# Fitting an antibody to the loops of a TerB family protein

How does an antibody grip a surface made largely of loops, where acidic side chains and exposed backbone lie beside small hydrophobic patches? That is the problem posed by this site on a TerB family tellurite resistance protein from Pedobacter. The structures and binding outcomes here are all predictions, with no affinity measurements behind them.

Target: MKLSQLKSFLEQKLELENFRKNIDKEVADYKKQLPKKGASSEVFLEADTDLYLTKPHLSELCNHYLNNGLSADELYYIVDALLLSENVAFENEKLLELTETMTDPYVNGPVTKLVVRKVLDYCLS

Starting Fv: VH: QVQLQQSGAELVRPGTSVKISCKASGYDLTFLPFGWVKQRPGHGLEWIGDIILSSGKTNYNEKFKGKATLTADTSSSTAYMQLSSLTSEDSAVYFCATGRKAFRYWGQGTTLTVSS VL: DIQMTQSSSSFSVSLGDRTTITCKASEDIKYNVAWFQQKPGNAPRLLISGRISGQTGVPSRFSGSGSGKDYTLSITSLQTEDVATYYCQQYYSSPLTFGGGTKLEIK

The two are predicted to dock like this:
């Protein structure tokens, strides 16, 4: 996945189904890693641009999950990419903390719509 | 876009103290750790510690406890490192750096010369 | 403390060749590794962090690999601007530690 593609998706310049197609093989490989205890999840991100992540960006991501456009595994993959890349800056600490709650199911438990809704409510406030 | 600007070179005598600054500009980075790194010829890179500007929370390499004191001014987005009881072993280039996990952004370095 | 060991202090390599720089951690660092390039008179420059390929302005000929304790920086099709010292660094646990560096030279 390229960071420029993810940025375009979060900025509504790349349609959901086109973005999902771009990452479908990577997400499939990522899913295979999730059940393995002690294995690191593989995220293939080319950091070809910078992204300043704001409340509108994160709200777009939340809405796609809440509307059943993205699966939990796709959400985990996208959120991991945002958190692992040093080319992604977060608007503030609270946004970073809330982003962290939407991945790493071994630490946070499986993501729920309640968790994602709380993140969206913050982004809309 | 993000820049870390360090204070200029210092020439000081043994037994004195020095305070080096690192000012961040661009995005708000005050919630990230600002690390300090020592480099001497033939000694590679040593991590001294870090400070989160917004909270003042510090984390020190045990090797540098008592030598280095990290402070911050959140309103000016500036990290400070004070080095005390200076010896020739403290002569080095000192870098500040920041990022979420790895050091994405680096200052230009501050050369410290401790001369008798 | 986690020691990071770069077994070679220098390499001489021909232009256009592929080279690898290795780094061994004293314990499993779970891919929490960074690679830096440093040229004389400059600050270190982040090339690779963890499993993320490339930073803005870093050529695609740089790639990282590894697992557990053993990590590798690969440079394909070596260019003259790649003459530098390369450091690995772990950010798995405090204190953060760097490898001793590997100087890359052109034959």
């Amino acid at each position: 996945m390229k960071l420029s593609q993810l940025k375009s998706f979060l900025e509504q310049k790349l349609e959901l189904e086109n973005f999902r197609k771009n990452i479908d093989k990577e997400v499939a490989d990522y899913k295979k890693q999730l059940p393995k205890k002690g294995a690191s999840s593989e995220v293939f991100l080319e950091a070809d641009t910078d992204l300043y992540l704001t409340k509108p960006h994160l709200s777009e991501l939340c809405n796609h999950y809440l509307n059943n456009g993205l699966s939990a595994d796709e959400l985990y993959y996208i959120v991991d990419a945002l958190l692992l890349s040093e080319n992604v800056a977060f608007e503030n600490e609270k946004l970073l903390e809330l982003t962290e709650t939407m991945t790493d199911p071994y630490v946070n438990g499986p993501v729920t719509k309640l968790v994602v809704r709380k993140v969206l409510d913050y982004c809309l406030s | 876009q993000v820049q870390l600007q360090q204070s200029g070179a210092e020439l000081v005598r043994p037994g004195t103290s020095v305070k080096i600054s690192c000012k961040a500009s661009g995005y708000d980075l005050t919630f990230l750790p600002f690390g300090w790194v020592k480099q001497r010829p033939g000694h590679g890179l040593e991590w001294i510690g870090d400070i989160i500007l917004s909270s003042g929370k510090t984390n020190y390499n045990e090797k540098f406890k008592g030598k280095a004191t990290l402070t911050a001014d959140t309103s000016s987005s500036t990290a400070y490192m004070q080095l005390s009881s200076l010896t020739s072993e403290d002569s080095a280039v000192y870098f500040c750096a920041t990022g979420r996990k790895a050091f994405r952004y680096w200052g230009q370095g501050t050369t410290l010369t401790v001369s008798s | 403390d986690i020691q990071m060991t770069q077994s070679s202090s220098s390499f001489s390599v021909s232009l256009g060749d592929r080279t690898t720089i290795t780094c061994k951690a004293s314990e499993d660092i779970k891919y929490n590794v960074a690679w830096f390039q440093q040229k004389p008179g400059n600050a270190p420059r982040l090339l690779i962090s963890g499993r993320i390929s490339g930073q803005t302005g870093v050529p695609s000929r740089f790639s990282g690999s590894g697992s557990g304790k053993d990590y590798t920086l690969s440079i394909t099709s070596l260019q003259t601007e790649d003459v530098a010292t390369y450091y690995c660094q772990q950010y798995y646990s405090s204190p953060l530690t760097f490898g001793g560096g590997t100087k890359l030279e052109i034959k």

HC and LC mark the antibody's heavy and light chains, each numbered sequentially; residues without a prefix belong to the target. Each variant is built on and compared with the template, the best design so far.

## CDR-H3 and CDR-L2

What happens with HC R100K/A102S and LC R51W?

Result: The trio is expected to enhance affinity and becomes the template. HC K100 keeps arginine's hydrogen bonds to the backbone of L82, S85 and V88, while dropping the L83 bond and L96 contact. HC S102 preserves a backbone bond to E86. LC W51 trades a salt bridge with E42 for packing against both E42 and F44. That aromatic contact may contribute, though no mutation is isolated.

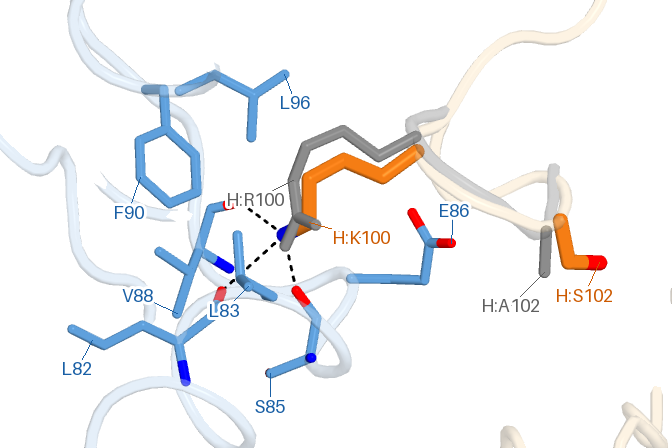
HC R100K/A102S near L82, S85, E86 and V88, with old side chains gray, new ones orange and target residues blue. Throughout, dashed lines are the polar contacts of just the one model drawn; the discussion ignores those that don't recur across predictions.

How does HC F31L with LC Y31I/S53G/T56V fare?

Result: It is predicted to be very harmful. No reliable binding pose emerges. In the template, HC F31 lies against F90, N92, E93 and L96, LC Y31 grazes S40, and LC S53 pairs backbones with L45 and A47. LC T56 hydrogen-bonds to D50, which valine's side chain cannot do. Several anchors may weaken together.

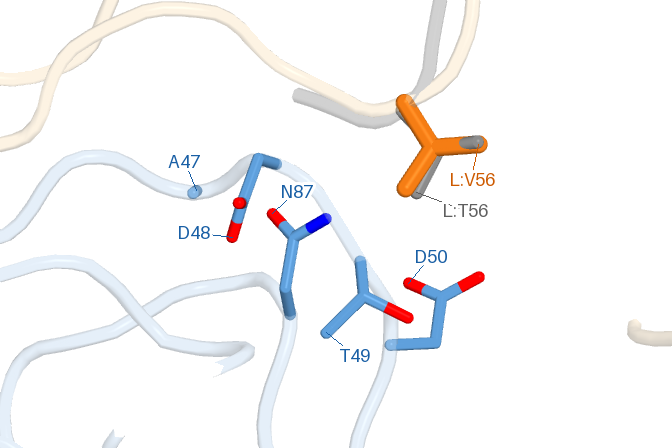
LC T56V beside A47, T49, D50 and N87.

What about HC Y27W/K100R?

Result: This pair is expected to hurt. HC W27, in CDR-H1, adds D50 and L51 to tyrosine's contacts with Y52 and A89, and HC R100 recovers the L83 bond. Elsewhere, HC F31 loses L96, LC W51 loses F44 and LC T56 loses D50. The larger side chains may gain locally at their neighbors' expense.

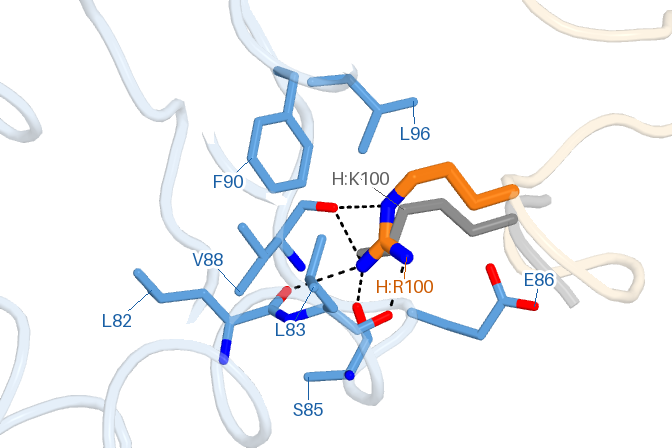
HC K100R among L82, L83, S85, V88 and F90.

## Around D50, E86 and N87

What follows from HC R104A with LC W51F/Q55L?

Result: The mutations are expected to reduce affinity. Alanine gives up HC R104's salt bridge with D50 and hydrogen bond to N87. The smaller ring of LC F51 still meets E42 but loses F44 and the bond to S41's backbone, suggesting that tryptophan fits this loop better. LC position 55 stays peripheral.

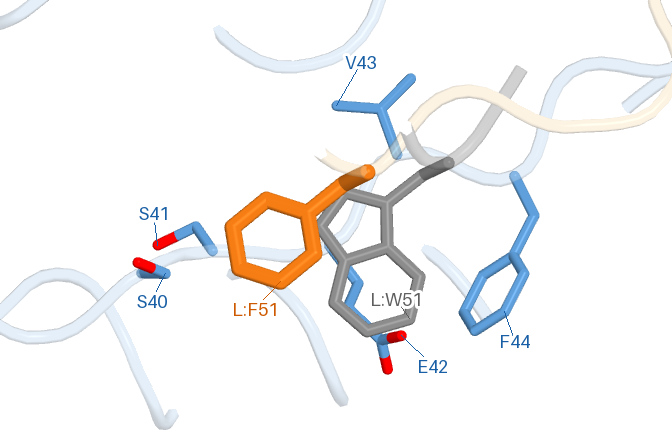
LC W51F alongside S41, E42 and F44.

How does the template respond to HC L53P/R104Y?

Result: The pair is predicted to be helpful and is carried forward. HC Y104 replaces the salt bridge with a hydrogen bond to D50, keeps a bond to N87, and packs against E86 and N87. A positive charge thus seems unnecessary here. HC position 53, in CDR-H2, makes no lasting contact as either residue, so any effect is probably indirect.

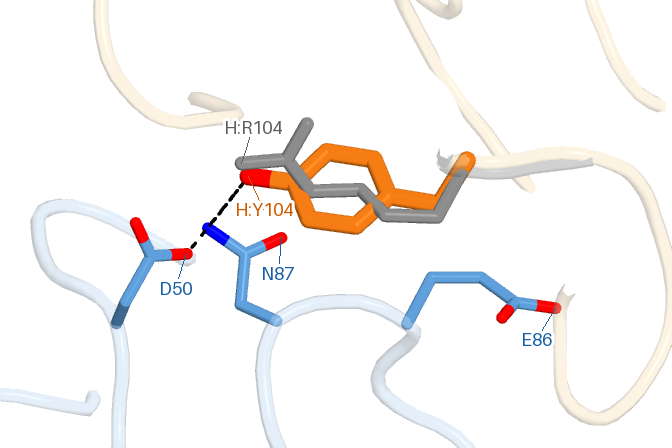
HC R104Y with D50, E86 and N87.

What comes of HC S102Y/Y104S and LC Y31R?

Result: This variant is expected to hurt badly. HC Y102 reaches L84 and LC R31 forms a salt bridge with E42, while HC S104 loses D50 and N87. The antibody shifts, and HC positions 100 to 102 all lose their backbone bonds to E86. Tyrosine may be too bulky for that closely fitted turn.

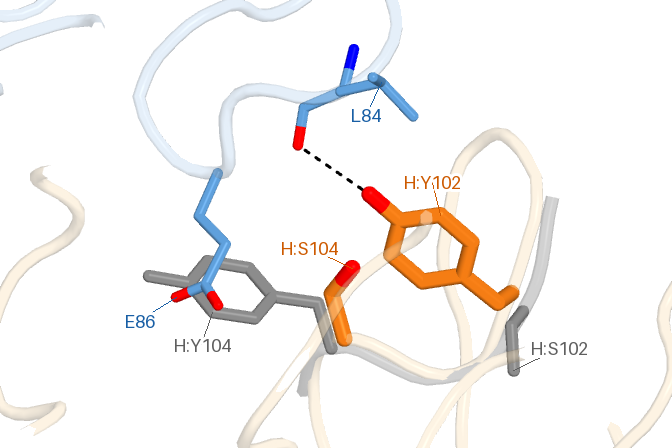
HC S102Y/Y104S near L84 and E86, with the old binder laid onto the new pose.

## The pocket by L83 and F90

What is the effect of HC F31M/K100N with LC Q55I?

Result: It is expected to reduce affinity sharply. The model finds no convincing pose. HC K100 normally runs past L83 and F90 to bond with the backbone of S85 and V88; asparagine, short and neutral, probably cannot reach. Methionine also removes HC F31's flat ring, while LC Q55 had little contact to lose.

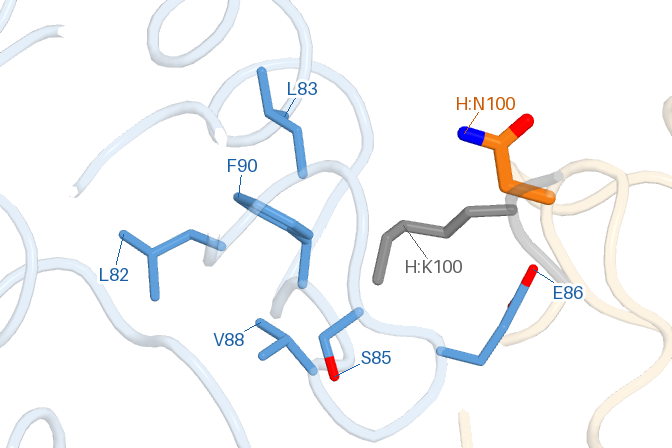
HC K100N near L83, S85, V88 and F90, with the variant laid onto the earlier pose.

And HC Y27V/F31T/K100W with LC T56D?

Result: These are predicted to be strongly harmful. The docking is again uncertain. Both CDR-H1 aromatics give way to small side chains, and a bulky indole replaces the lysine suited to backbone carbonyls. LC T56, which bonds to A47 and N87, becomes an acid that nearby target carboxylates could repel.

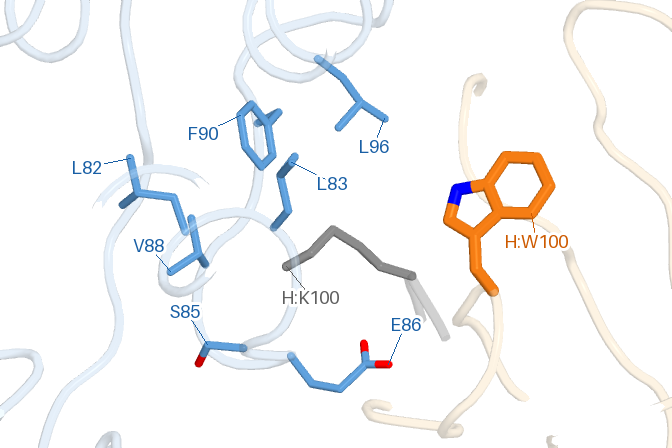
HC K100W near L82, L83, V88 and F90, with the variant laid onto the earlier pose.

Where does HC K100R with LC K30Y/S53P/Q55R lead?

Result: The combination is expected to hurt. HC R100 adds backbone bonds to L82 and L83, but the HC F31 contact with L96 and LC W51 contact with F44 vanish, as in the earlier arginine variant. LC P53, lacking an amide hydrogen, loses the pairing with L45 and A47. LC Y30 lets go of S40, and LC R55 only brushes the target.

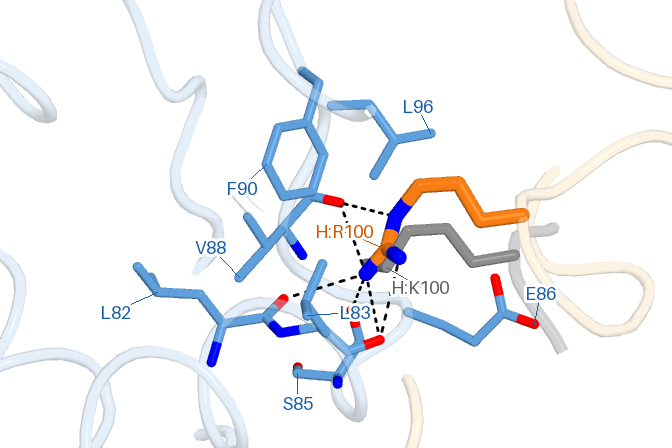
HC K100R with L82, L83, S85, E86 and V88.

## The acidic flank and the light-chain loops

What do HC Y104K and LC K30E do?

Result: Together they are expected to reduce affinity. HC K104 keeps E86 and the N87 bond but, despite its charge, forms no salt bridge with D50. LC E30, in CDR-L1, loses the backbone bond to S40 and merely grazes the loop. Opposite charges in the same neighborhood evidently need not pair.

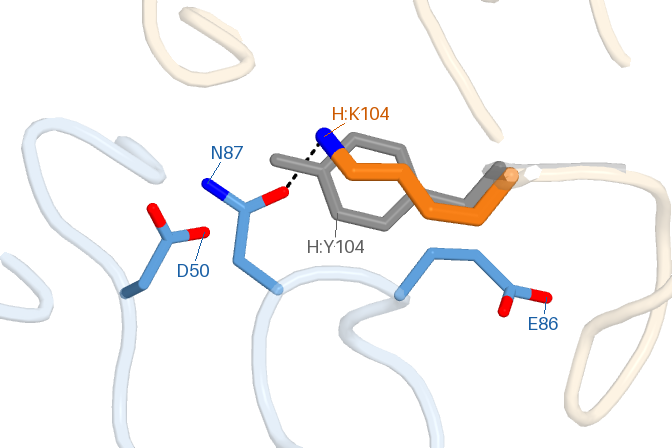
HC Y104K beside D50, E86 and N87.

How about HC S54H/Y104W with LC I52L?

Result: This set is predicted to be very harmful. HC W104 packs against L84 and E86 without tyrosine's hydrogen bonds. LC L52 holds L84 and gains V43 but loses L45 and S85, while HC H54 makes no lasting contact. The pose moves: HC K101 finds a salt bridge with the target's D104, but both it and HC K100 lose their E86 backbone bonds, probably a poor trade.

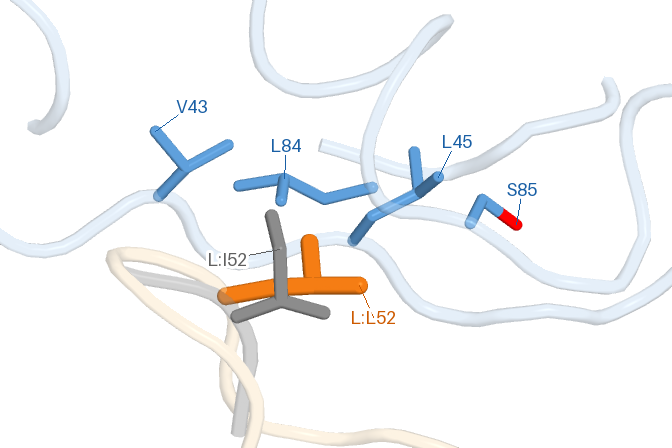
LC I52L among V43, L45, L84 and S85, with the old binder laid onto the new pose.

## CDR-H1 and the loop contacts across the site

What happens under HC F31L/Y104N?

Result: The pair is expected to hurt severely. No dependable pose remains. Leucine is hydrophobic but may not cover F90, N92, E93 and L96 as a ring does. Asparagine shortens the side chain that reached D50 and N87, so the two effects cannot be separated.

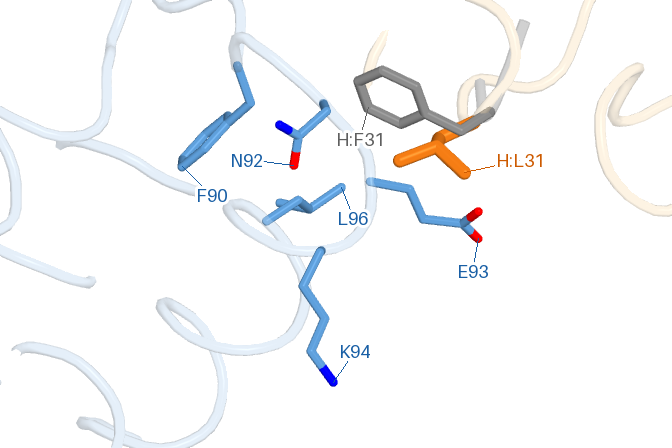
HC F31L near F90, N92, E93 and L96, with the variant laid onto the earlier pose.

How does HC L32I/Y104G with LC S53T/Q55S compare?

Result: It is expected to help and becomes the template. HC G104 abandons D50 and N87, but HC Y105 gains a bond to E86's backbone and HC K101 packs against L84. Perhaps glycine lets CDR-H3 settle differently. LC T53 still bonds to L45 and A47, and LC K30 picks up K37's backbone. HC I32 and LC S55 touch only lightly, and the contacts do not single out a cause.

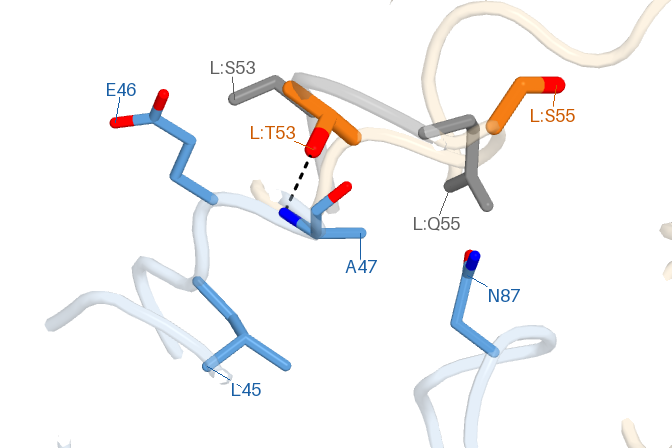
LC S53T/Q55S alongside L45, A47 and N87.

What does HC F31Q/S102K with LC T53Y/Y92T bring?

Result: This variant is expected to reduce affinity greatly. Its binding pose is unresolved. Polar glutamine replaces the HC F31 ring, and much larger side chains arrive at HC 102 and LC 53, possibly crowding the backbone bonds to E86, L45 and A47. LC Y92, in CDR-L3, only skimmed G38.

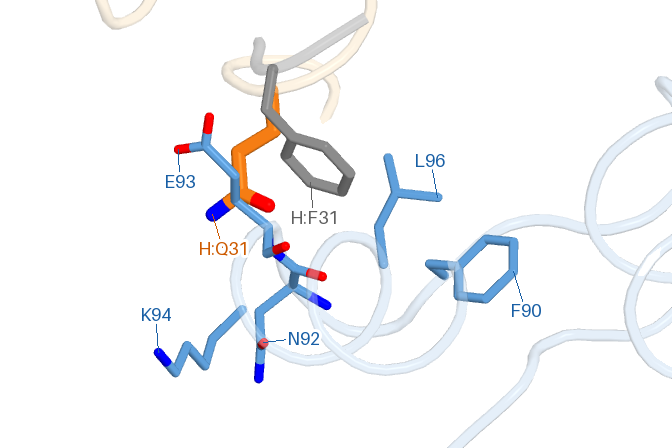
HC F31Q near F90, N92, E93 and L96, with the variant laid onto the earlier pose.

## What this target wants

The best design carries HC L32I/L53P/R100K/A102S/R104G and LC R51W/S53T/Q55S. It has a confidently modelled interface and is expected to enhance affinity greatly over the starting antibody.

Final Fv: VH: QVQLQQSGAELVRPGTSVKISCKASGYDLTFIPFGWVKQRPGHGLEWIGDIIPSSGKTNYNEKFKGKATLTADTSSSTAYMQLSSLTSEDSAVYFCATGKKSFGYWGQGTTLTVSS VL: DIQMTQSSSSFSVSLGDRTTITCKASEDIKYNVAWFQQKPGNAPRLLISGWITGSTGVPSRFSGSGSGKDYTLSITSLQTEDVATYYCQQYYSSPLTFGGGTKLEIK

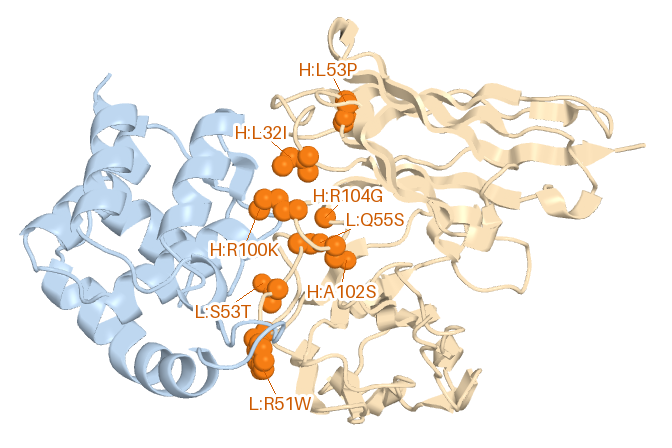
The final complex, with the target pale blue, the binder pale orange and side chains that differ from the start as orange spheres.

The predictions favor backbone hydrogen bonds framed by hydrophobic packing, although every mutation was tried in combination. At the center, they favor lysine at HC 100, reaching past L83 and F90 to the S85 and V88 backbone, and a small residue at HC 102. Together with HC K101 and HC Y105, these hold E86. HC 104 does well as tyrosine or glycine, with no simple rule of size or charge.

On one side, the models prefer HC Y27 against Y52 and A89, and HC F31 against F90 and L96; every variant replacing that phenylalanine lacks a reliable pose. On the other, they prefer LC W51 against F44, LC I52 between L45 and L84, serine or threonine at LC 53, LC T56 near N87, and LC K30 along the S40 loop.

They disfavor bulk at HC 100 and 102, proline at LC 53, and new salt bridges that come at the cost of the backbone bonds to E86.